# Reading a Binder Interface on a Single Cache Domain Protein

## The chemical problem at this site

Our target is a Single Cache domain 2-containing protein from Burkholderiales, and the sequence here may be just one domain of it. The site poses a mixed problem. A greasy helical stretch, with leucines, an isoleucine and an alanine, runs into a loop carrying Trp11 and Leu12. Beside it lie strands with Trp122, Pro123 and Ile130. Lysines and an arginine are scattered around these surfaces. So a binder has to cover oily ground while finding partners for positive charge and for exposed backbone.

Target sequence: MKRLITKSALWLGVALMAGGGGIARAATTEEAVALVKEAVQLVRQDREKAFTEFNNPAGRFVKGELYIVAVSLDGVVLAHGANAKMINKNILEIKDTDGKQFVKEQTNLAKTKGSGWVDFRWPNPVTKAIEPKTVYIEKVDDLLIAGGIYKK

The binder is a small helical protein, and this is where it begins.

Starting binder: LTLEEATANLVANVYALYERNSAAALLRMKNAHVRLINEDIAEAESEEEREFFKEFKRRAIKIWDFFIQAARVEAGESPNQ

Structure prediction before any mutation:
Amino acid sequence: MKRLITKSALWLGVALMAGGGGIARAATTEEAVALVKEAVQLVRQDREKAFTEFNNPAGRFVKGELYIVAVSLDGVVLAHGANAKMINKNILEIKDTDGKQFVKEQTNLAKTKGSGWVDFRWPNPVTKAIEPKTVYIEKVDDLLIAGGIYKK
Amino acid sequence: LTLEEATANLVANVYALYERNSAAALLRMKNAHVRLINEDIAEAESEEEREFFKEFKRRAIKIWDFFIQAARVEAGESPNQ
Repeated sequence: MKRLITKSALWLGVALMAGGGGIARAATTEEAVALVKEAVQLVRQDREKAFTEFNNPAGRFVKGELYIVAVSLDGVVLAHGANAKMINKNILEIKDTDGKQFVKEQTNLAKTKGSGWVDFRWPNPVTKAIEPKTVYIEKVDDLLIAGGIYKK
Repeated sequence: LTLEEATANLVANVYALYERNSAAALLRMKNAHVRLINEDIAEAESEEEREFFKEFKRRAIKIWDFFIQAARVEAGESPNQ
């Protein structure tokens, strides 16, 4: 009989309560594409206004778990709808929990095909779990616009 | 306690620590936690229990390293050590 096999596995001893807040509807892949295309159009019209709107957590570019990130093709975050601490940071070499350098894949896809989808694993701030995520990216001028959903 | 439950608990706990701690503090916490896992591996009473903790160790290192990386990036440091 196992008596204390869980000492290190229960380190801190507290399971986090998942899904406690209000209902955030899961976005669809179609909604992610539509939001990214809207964001791309705004970047073409007025880049500075676009970044200001992407960065606004109460703005039209943040819809529950769906938000916009603008990244230079060298991997520098120019705008981030969910985490302002990432702005002006180079994330090109960042790895998900499987070691995937998904930003490098995003920038390569933008350079070679102009748009597409990149899958990786990322923390979900609502569930506090690491979940599979799919992110649509589209190149505009010298940067890419990213928007994604957590897969169910 | 299953491996999946232990993994999910660890993610939630390290996420909470990451929100309030520097990368350096998180690294010290990782090292302390890995030492505890090593003790559980050494003290395992069955091969099944030993394999549980060995696999938990592999997962724990990935989880800690991910959040340490995130803390470094947010602080403007290199994501790699």

One caution applies throughout: structures and outcomes alike are computed, and nothing here has been measured at the bench. Each variant is compared with the parent sequence, meaning the best design so far.

## The first helix, facing Pro123 and Trp11

If Tyr15Leu is introduced, the predicted verdict for binding is impairment. Residue 15 sits on the binder's first helix, where the parent's tyrosine lies against the target's Pro123, Pro125 and Lys128. Leucine keeps only Lys128. A likely reason is that the smaller, non-aromatic side chain covers less of the proline surface. The parent sequence stays as it is.

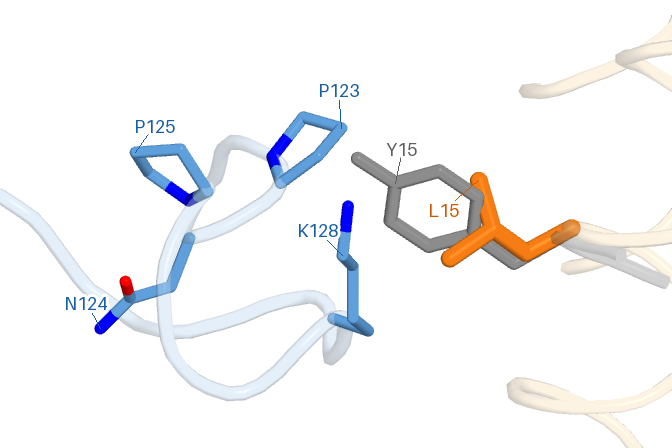
Close-up of Tyr15Leu, with the old side chain in gray, the new one in orange, and target residues Pro123, Asn124, Pro125 and Lys128 in blue. In every panel, a dashed line is a polar contact in that particular model; the text goes by what most predictions agree on, which may be fewer bonds.

Another first-helix swap, Asn13Thr in the binder, is predicted to leave binding to the target as is. The asparagine side chain hydrogen-bonds to the backbone of target Trp11 and rests on Leu12. Threonine manages only a marginal touch on Trp11, and the salt bridge between binder Glu74 and target Lys85 also disappears. These losses look costly, yet the prediction shows no clear cost, and the contacts don't tell us why. The swap is not carried forward.

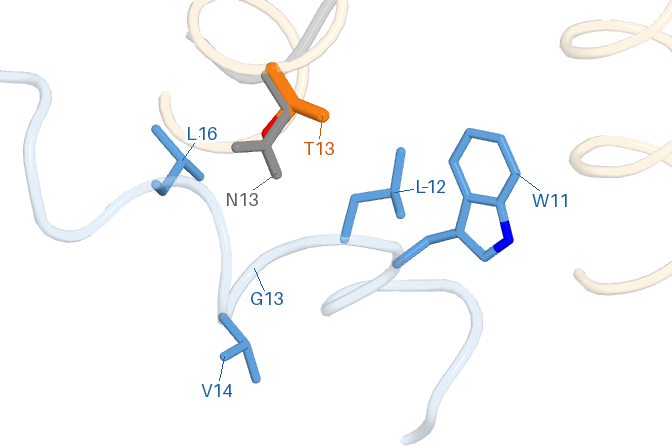
Close-up of Asn13Thr, with target residues Trp11, Leu12, Gly13, Val14 and Leu16.

## The second and third helices, between the two tryptophans

The binder bearing Leu36Met and Phe66Leu together is predicted to engage the target more tightly than the parent sequence does. On the second helix, Leu36 touches target Trp11; Met36 also reaches Lys7 and Ser8. On the third helix, Phe66 lies against Asp96, Thr97, Trp122 and Pro123, and Leu66 keeps all but Asp96. Binder Phe56 gains a contact with Ser8. Methionine's longer, flexible chain may help it reach further, but the swaps arrive together, so neither earns the credit alone. Both are carried forward.

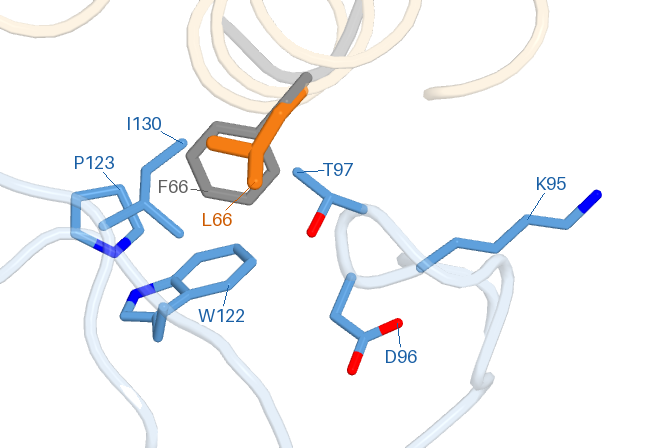
Close-up of Phe66Leu, with target residues Lys95, Asp96, Thr97, Trp122, Pro123 and Ile130.

If Phe67Ile and Val73Ala are introduced together, the predicted verdict for binding is a large impairment. Both residues are on the third helix. In the parent, Phe67 covers target Pro123 and Val73 sits against Met86. For the double variant, the model cannot place the binder reliably, so there are no new contacts to read. Both swaps trim hydrophobic bulk, which may be the trouble, but we can't divide the blame. The parent sequence is kept.

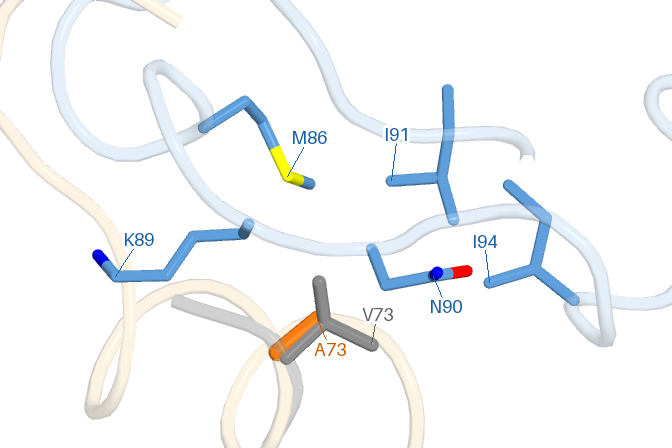
Close-up of Val73Ala, laid onto the earlier design's pose, with target residues Met86, Lys89, Asn90, Ile91 and Ile94.

## The tail, and one position on the first helix

A swap in the C-terminal loop, Ser78Pro in the binder, is predicted to leave binding as is. Neither the serine nor the proline holds a steady contact with the target. Proline stiffens a chain, but here the prediction registers no consequence, which fits a residue away from the working surface. The parent sequence is unchanged.

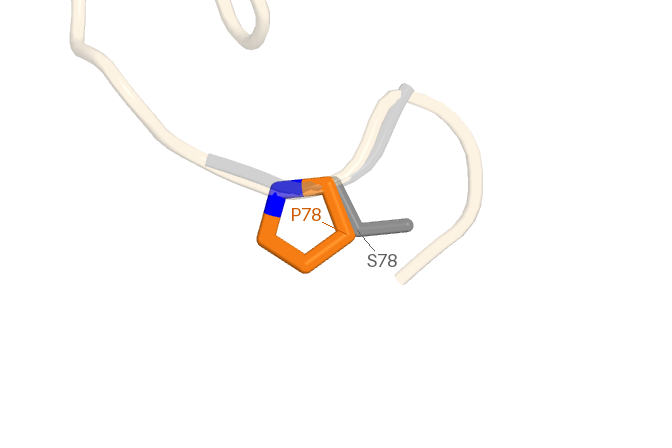
Close-up of Ser78Pro, where no target residue is close enough to be drawn.

The binder bearing Ala12Pro and Pro79Ser is predicted to engage the target about as tightly as the parent sequence does. Residue 12, on the first helix, grazes target Lys128 both before and after. Residue 79, in the tail, brushes Glu93 and Ile94 as proline, and only Glu93 as serine. Proline is usually unwelcome inside a helix, so the flat result is a mild surprise; the similar contacts at least agree with it. Neither swap is adopted.

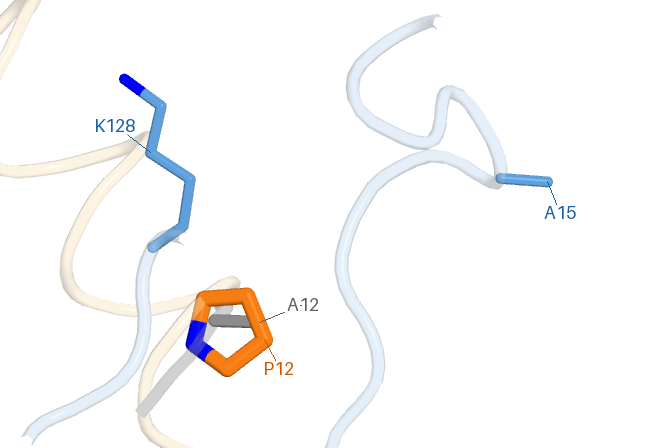
Close-up of Ala12Pro, with target residues Ala15 and Lys128.

## The Arg3 corner and the Lys95 backbone

If Glu49Lys is introduced, the predicted verdict for binding is no change. Glu49, on the third helix, forms a salt bridge with target Arg3 and leans on Ile5. Lysine has the wrong charge to pair with arginine, and it finds no steady contact. Asn13 also loses its hydrogen bond to the Trp11 backbone, and Phe56 its contact with Ser8. Why all this costs nothing visible, the contacts don't say. The parent sequence stands.

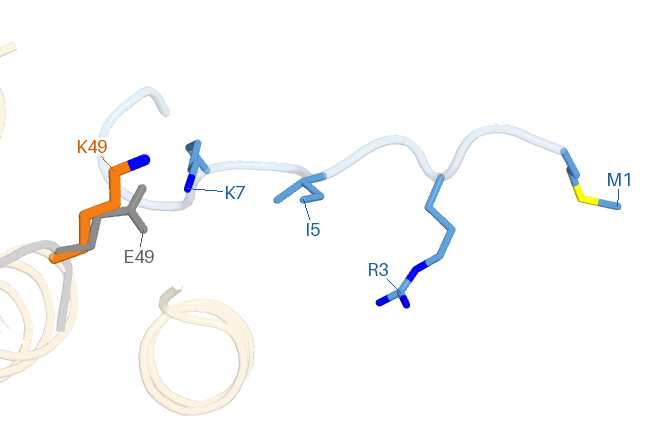
Close-up of Glu49Lys, with target residues Met1, Arg3, Ile5 and Lys7.

A third-helix swap, Gln69Glu in the binder, is predicted to weaken binding to the target by a large margin. Gln69 lies against Ile94, and its side chain hydrogen-bonds to the Lys95 backbone. Glutamate keeps both contacts. Leu66 gains Asp96, while His33 and Phe56 lose their packing against Ser8. The new negative charge near the target's own Glu93 may be what hurts, though the contacts alone don't prove it. Glutamine stays.

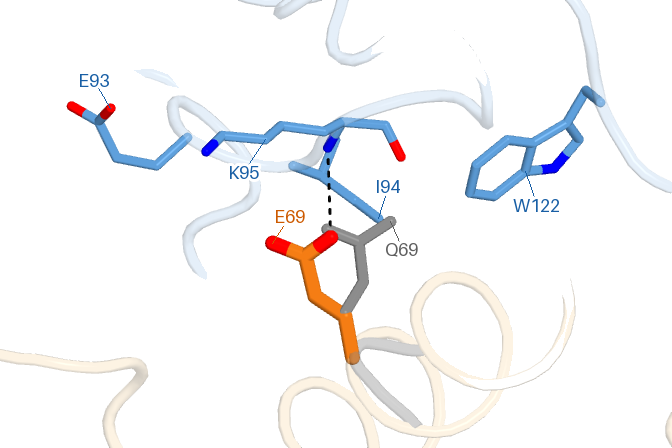
Close-up of Gln69Glu, with target residues Glu93, Ile94, Lys95 and Trp122.

The binder bearing Ala44His is predicted to engage the target about as tightly as the parent sequence does. Residue 44 is in the loop between the second and third helices, where alanine only grazes target Arg3. Histidine makes no steady contact, and Phe56 loses Ser8. With so little contact here to begin with, a flat result is plausible. The swap is left behind.

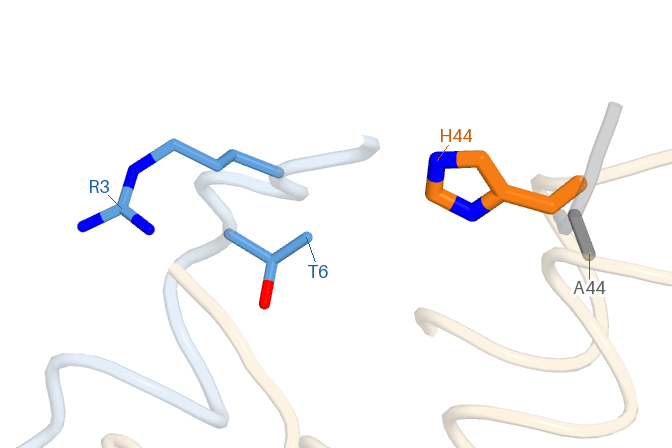
Close-up of Ala44His, with target residues Arg3 and Thr6.

If Glu43Asp is introduced, the predicted verdict for binding is no change. At this second-helix position, it is the binder's backbone that hydrogen-bonds to target Arg3, rather than the glutamate side chain. With aspartate, that bond is gone and nothing steady replaces it. The acidic character survives the swap, which may soften the loss. The parent sequence remains in place.

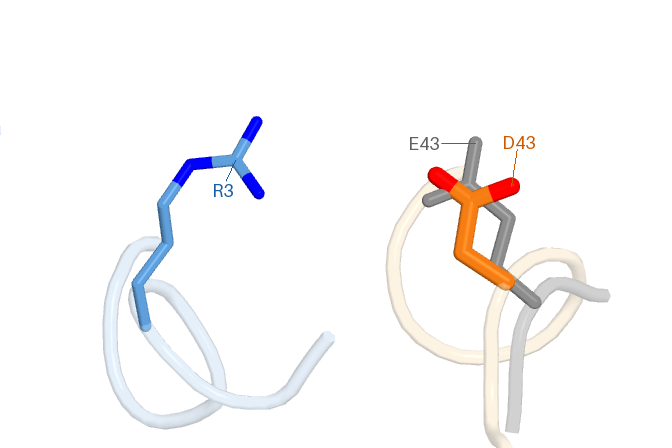
Close-up of Glu43Asp, with target residue Arg3.

## Back across the helices, from Thr127 to Trp122

A first-helix swap, Ala12Lys in the binder, is predicted to strengthen binding to the target. Alanine grazes Lys128; lysine makes light contact with both Thr127 and Lys128, while Asn13 loses its hydrogen bond to the Trp11 backbone. The longer polar chain may help by reaching Thr127. Still, it sits near another lysine, and such light contacts explain the gain only in part. Lys12 joins the parent sequence.

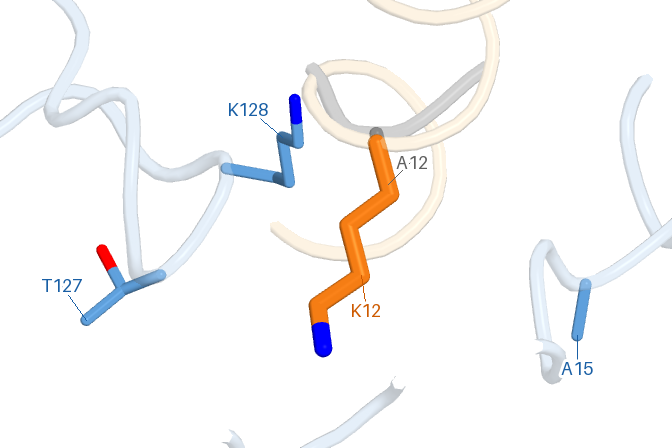
Close-up of Ala12Lys, with target residues Ala15, Thr127 and Lys128.

The binder bearing Met36Thr is predicted to engage the target about as tightly as the parent sequence does. On the second helix, Met36 touches Lys7, Ser8 and Trp11. Threonine, being shorter, keeps Lys7 and Ser8 but gives up the tryptophan. The prediction shows no clear penalty, so that extra reach over Trp11 may matter less than it appears. Methionine is retained.

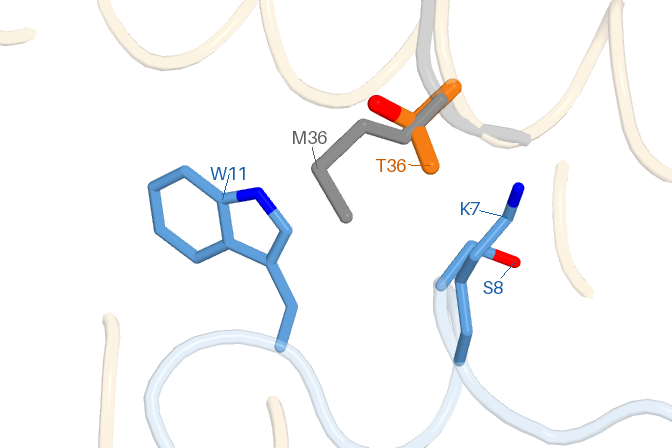
Close-up of Met36Thr, with target residues Lys7, Ser8 and Trp11.

If Ala70Met is introduced, the predicted verdict for binding is improvement. Ala70, on the third helix, only grazes target Met86. Methionine lies against Trp122 instead, and neighboring Leu66 picks up Ile130. The plausible reading is that a larger hydrophobic side chain covers oily surface that alanine leaves exposed. Met70 is carried forward.

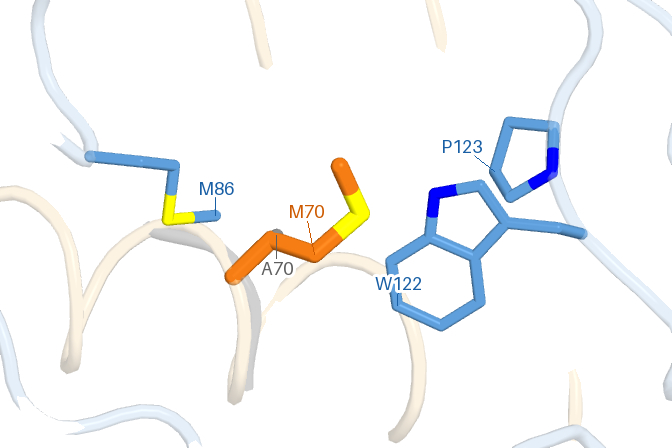
Close-up of Ala70Met, with target residues Met86, Trp122 and Pro123.

## The second helix over Ser8 and Trp11

A pair of swaps, Met36Gln on the second helix and Ser78Pro in the tail, is predicted to leave binding as is. Glutamine has only faint contact with Ser8 and Trp11 and loses Lys7. Residue 78 has no steady contact in either form. Elsewhere, binder Tyr18 gains a hydrogen bond to target Asn83, which might offset the weaker contact at 36, but the pairing prevents a clean reading. Neither swap is kept.

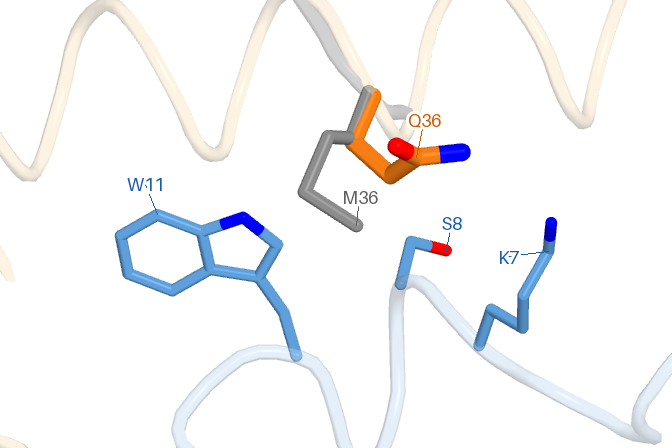
Close-up of Met36Gln, with target residues Lys7, Ser8 and Trp11.

The binder bearing Met36His is predicted to engage the target about as tightly as the parent sequence does. Histidine leaves Lys7, Ser8 and Trp11 and settles against Thr6. Asn13 loses Leu12, and His33 loses both its hydrogen bond to the Ser8 backbone and its contact with Trp11. That is a sizeable rearrangement for no predicted change, and the contacts don't account for it. The parent sequence keeps methionine.

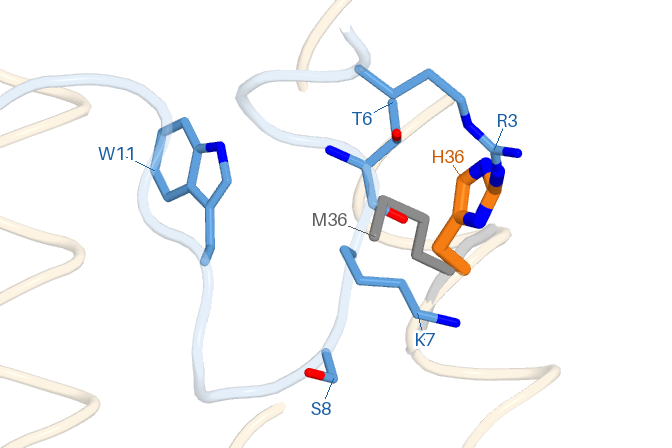
Close-up of Met36His, with target residues Arg3, Thr6, Lys7, Ser8 and Trp11.

## The strand edge and the outer first helix

If Val11Ile and Gln69Tyr are introduced together, the predicted verdict for binding is a large impairment. On the first helix, isoleucine keeps valine's contacts with Ala129 and Ile130. On the third, tyrosine still touches Ile94 but loses the hydrogen bond to the Lys95 backbone. Lys12 also loses its hydrogen bond to the Thr127 backbone, and Leu66 loses Ile130. The missing bond at 69 is a reasonable suspect, but the swaps are not separated. Both are dropped.

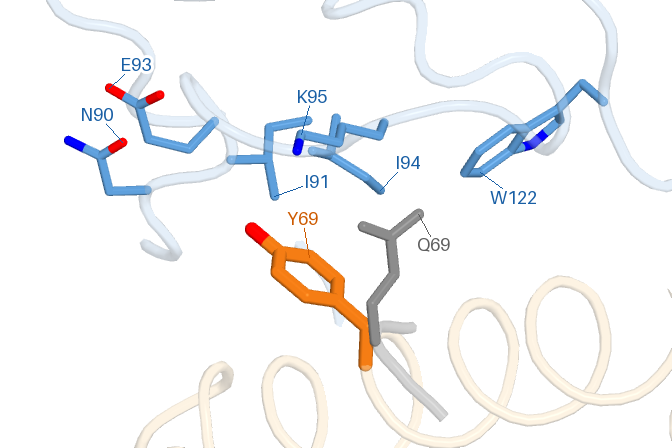
Close-up of Gln69Tyr, with target residues Asn90, Ile91, Glu93, Ile94, Lys95 and Trp122.

Another first-helix swap, Val11Phe in the binder, is predicted to weaken binding to the target by a large margin. Phenylalanine keeps Ala129 and Ile130 and adds Pro123 and Lys128. Asn13 regains its hydrogen bond to the Trp11 backbone, but Lys12 loses its bond to the Thr127 backbone. More contact, then, comes with a worse prediction; perhaps the ring is too bulky for this spot. Valine stays.

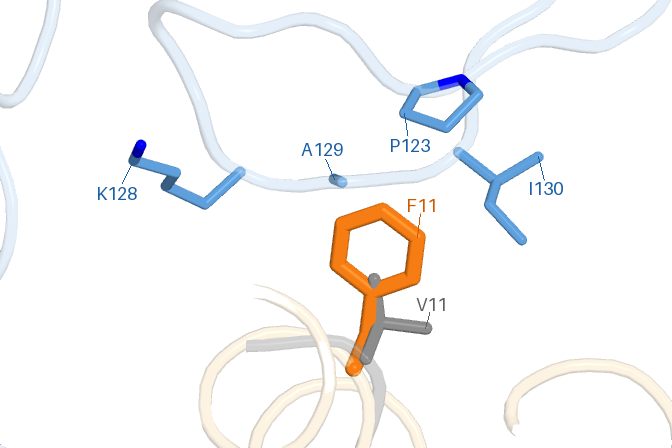
Close-up of Val11Phe, with target residues Pro123, Lys128, Ala129 and Ile130.

The binder bearing Asn9Val is predicted to engage the target about as tightly as the parent sequence does. Residue 9, on the first helix, has no steady target contact as asparagine or as valine. Exchanging a polar side chain for a greasy one there appears to matter little. The parent sequence goes through unchanged.

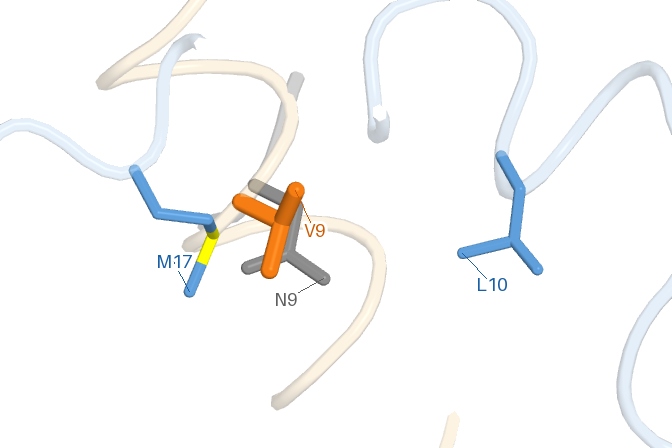
Close-up of Asn9Val, with target residues Leu10 and Met17.

The best design overall therefore carries Ala12Lys, Leu36Met, Phe66Leu and Ala70Met. It is predicted to bind far better than the starting binder, with a confidently modelled interface.

Final binder: LTLEEATANLVKNVYALYERNSAAALLRMKNAHVRMINEDIAEAESEEEREFFKEFKRRAIKIWDLFIQMARVEAGESPNQ

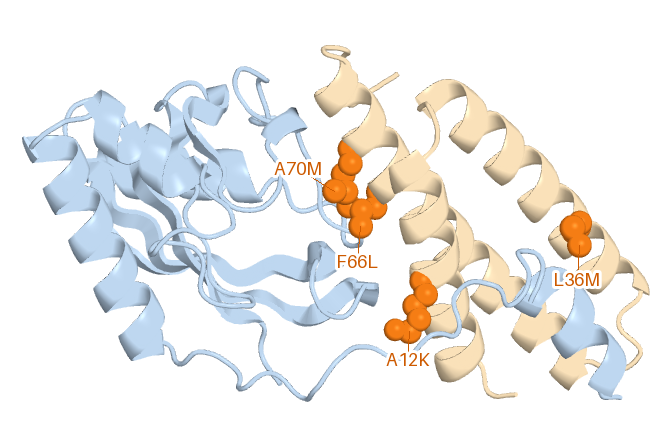
The whole final complex, with the target in pale blue, the binder in pale orange, and the side chains that differ from the start as orange spheres.

## What this target wants from a binder

The predictions favor a third helix that covers the Trp122 and Pro123 surface with well-fitted hydrophobic side chains. Met70 is the clearest case, since it improves the prediction on its own. Leu66 belongs to an improved pair, so its separate value is unknown. Phe67 and Val73 are best left alone: trimming both is predicted to be very costly, though we don't know which matters more.

At position 69, keep the neutral, polar glutamine beside Ile94 and the Lys95 backbone. Glutamate alone is predicted to do serious harm even with its contacts intact. Tyrosine also fares badly, but only alongside Val11Ile.

On the first helix, the predictions favor an aromatic Tyr15 over leucine against the prolines, and a compact Val11 over phenylalanine beside Ala129 and Ile130. Isoleucine at 11 remains unresolved. Lysine at 12 helps, and in the final model its side chain hydrogen-bonds to the Thr127 backbone.

Position 36 looks forgiving: threonine and histidine match methionine, as does glutamine when paired with the tail swap. Positions 9, 13, 43, 44, 49 and 78 also tolerate the single swaps tried. That includes Glu49Lys, which gives up a salt bridge, so a visible contact is not always a valuable one. Other contacts, such as Asp40 with Ser8 and Glu19 with Lys128, persist in the final model but are never tested here, and their worth remains open.

The advice, then, is to fill the greasy surface without overfilling it, avoid negative charge at position 69, and judge a swap by more than how much it touches.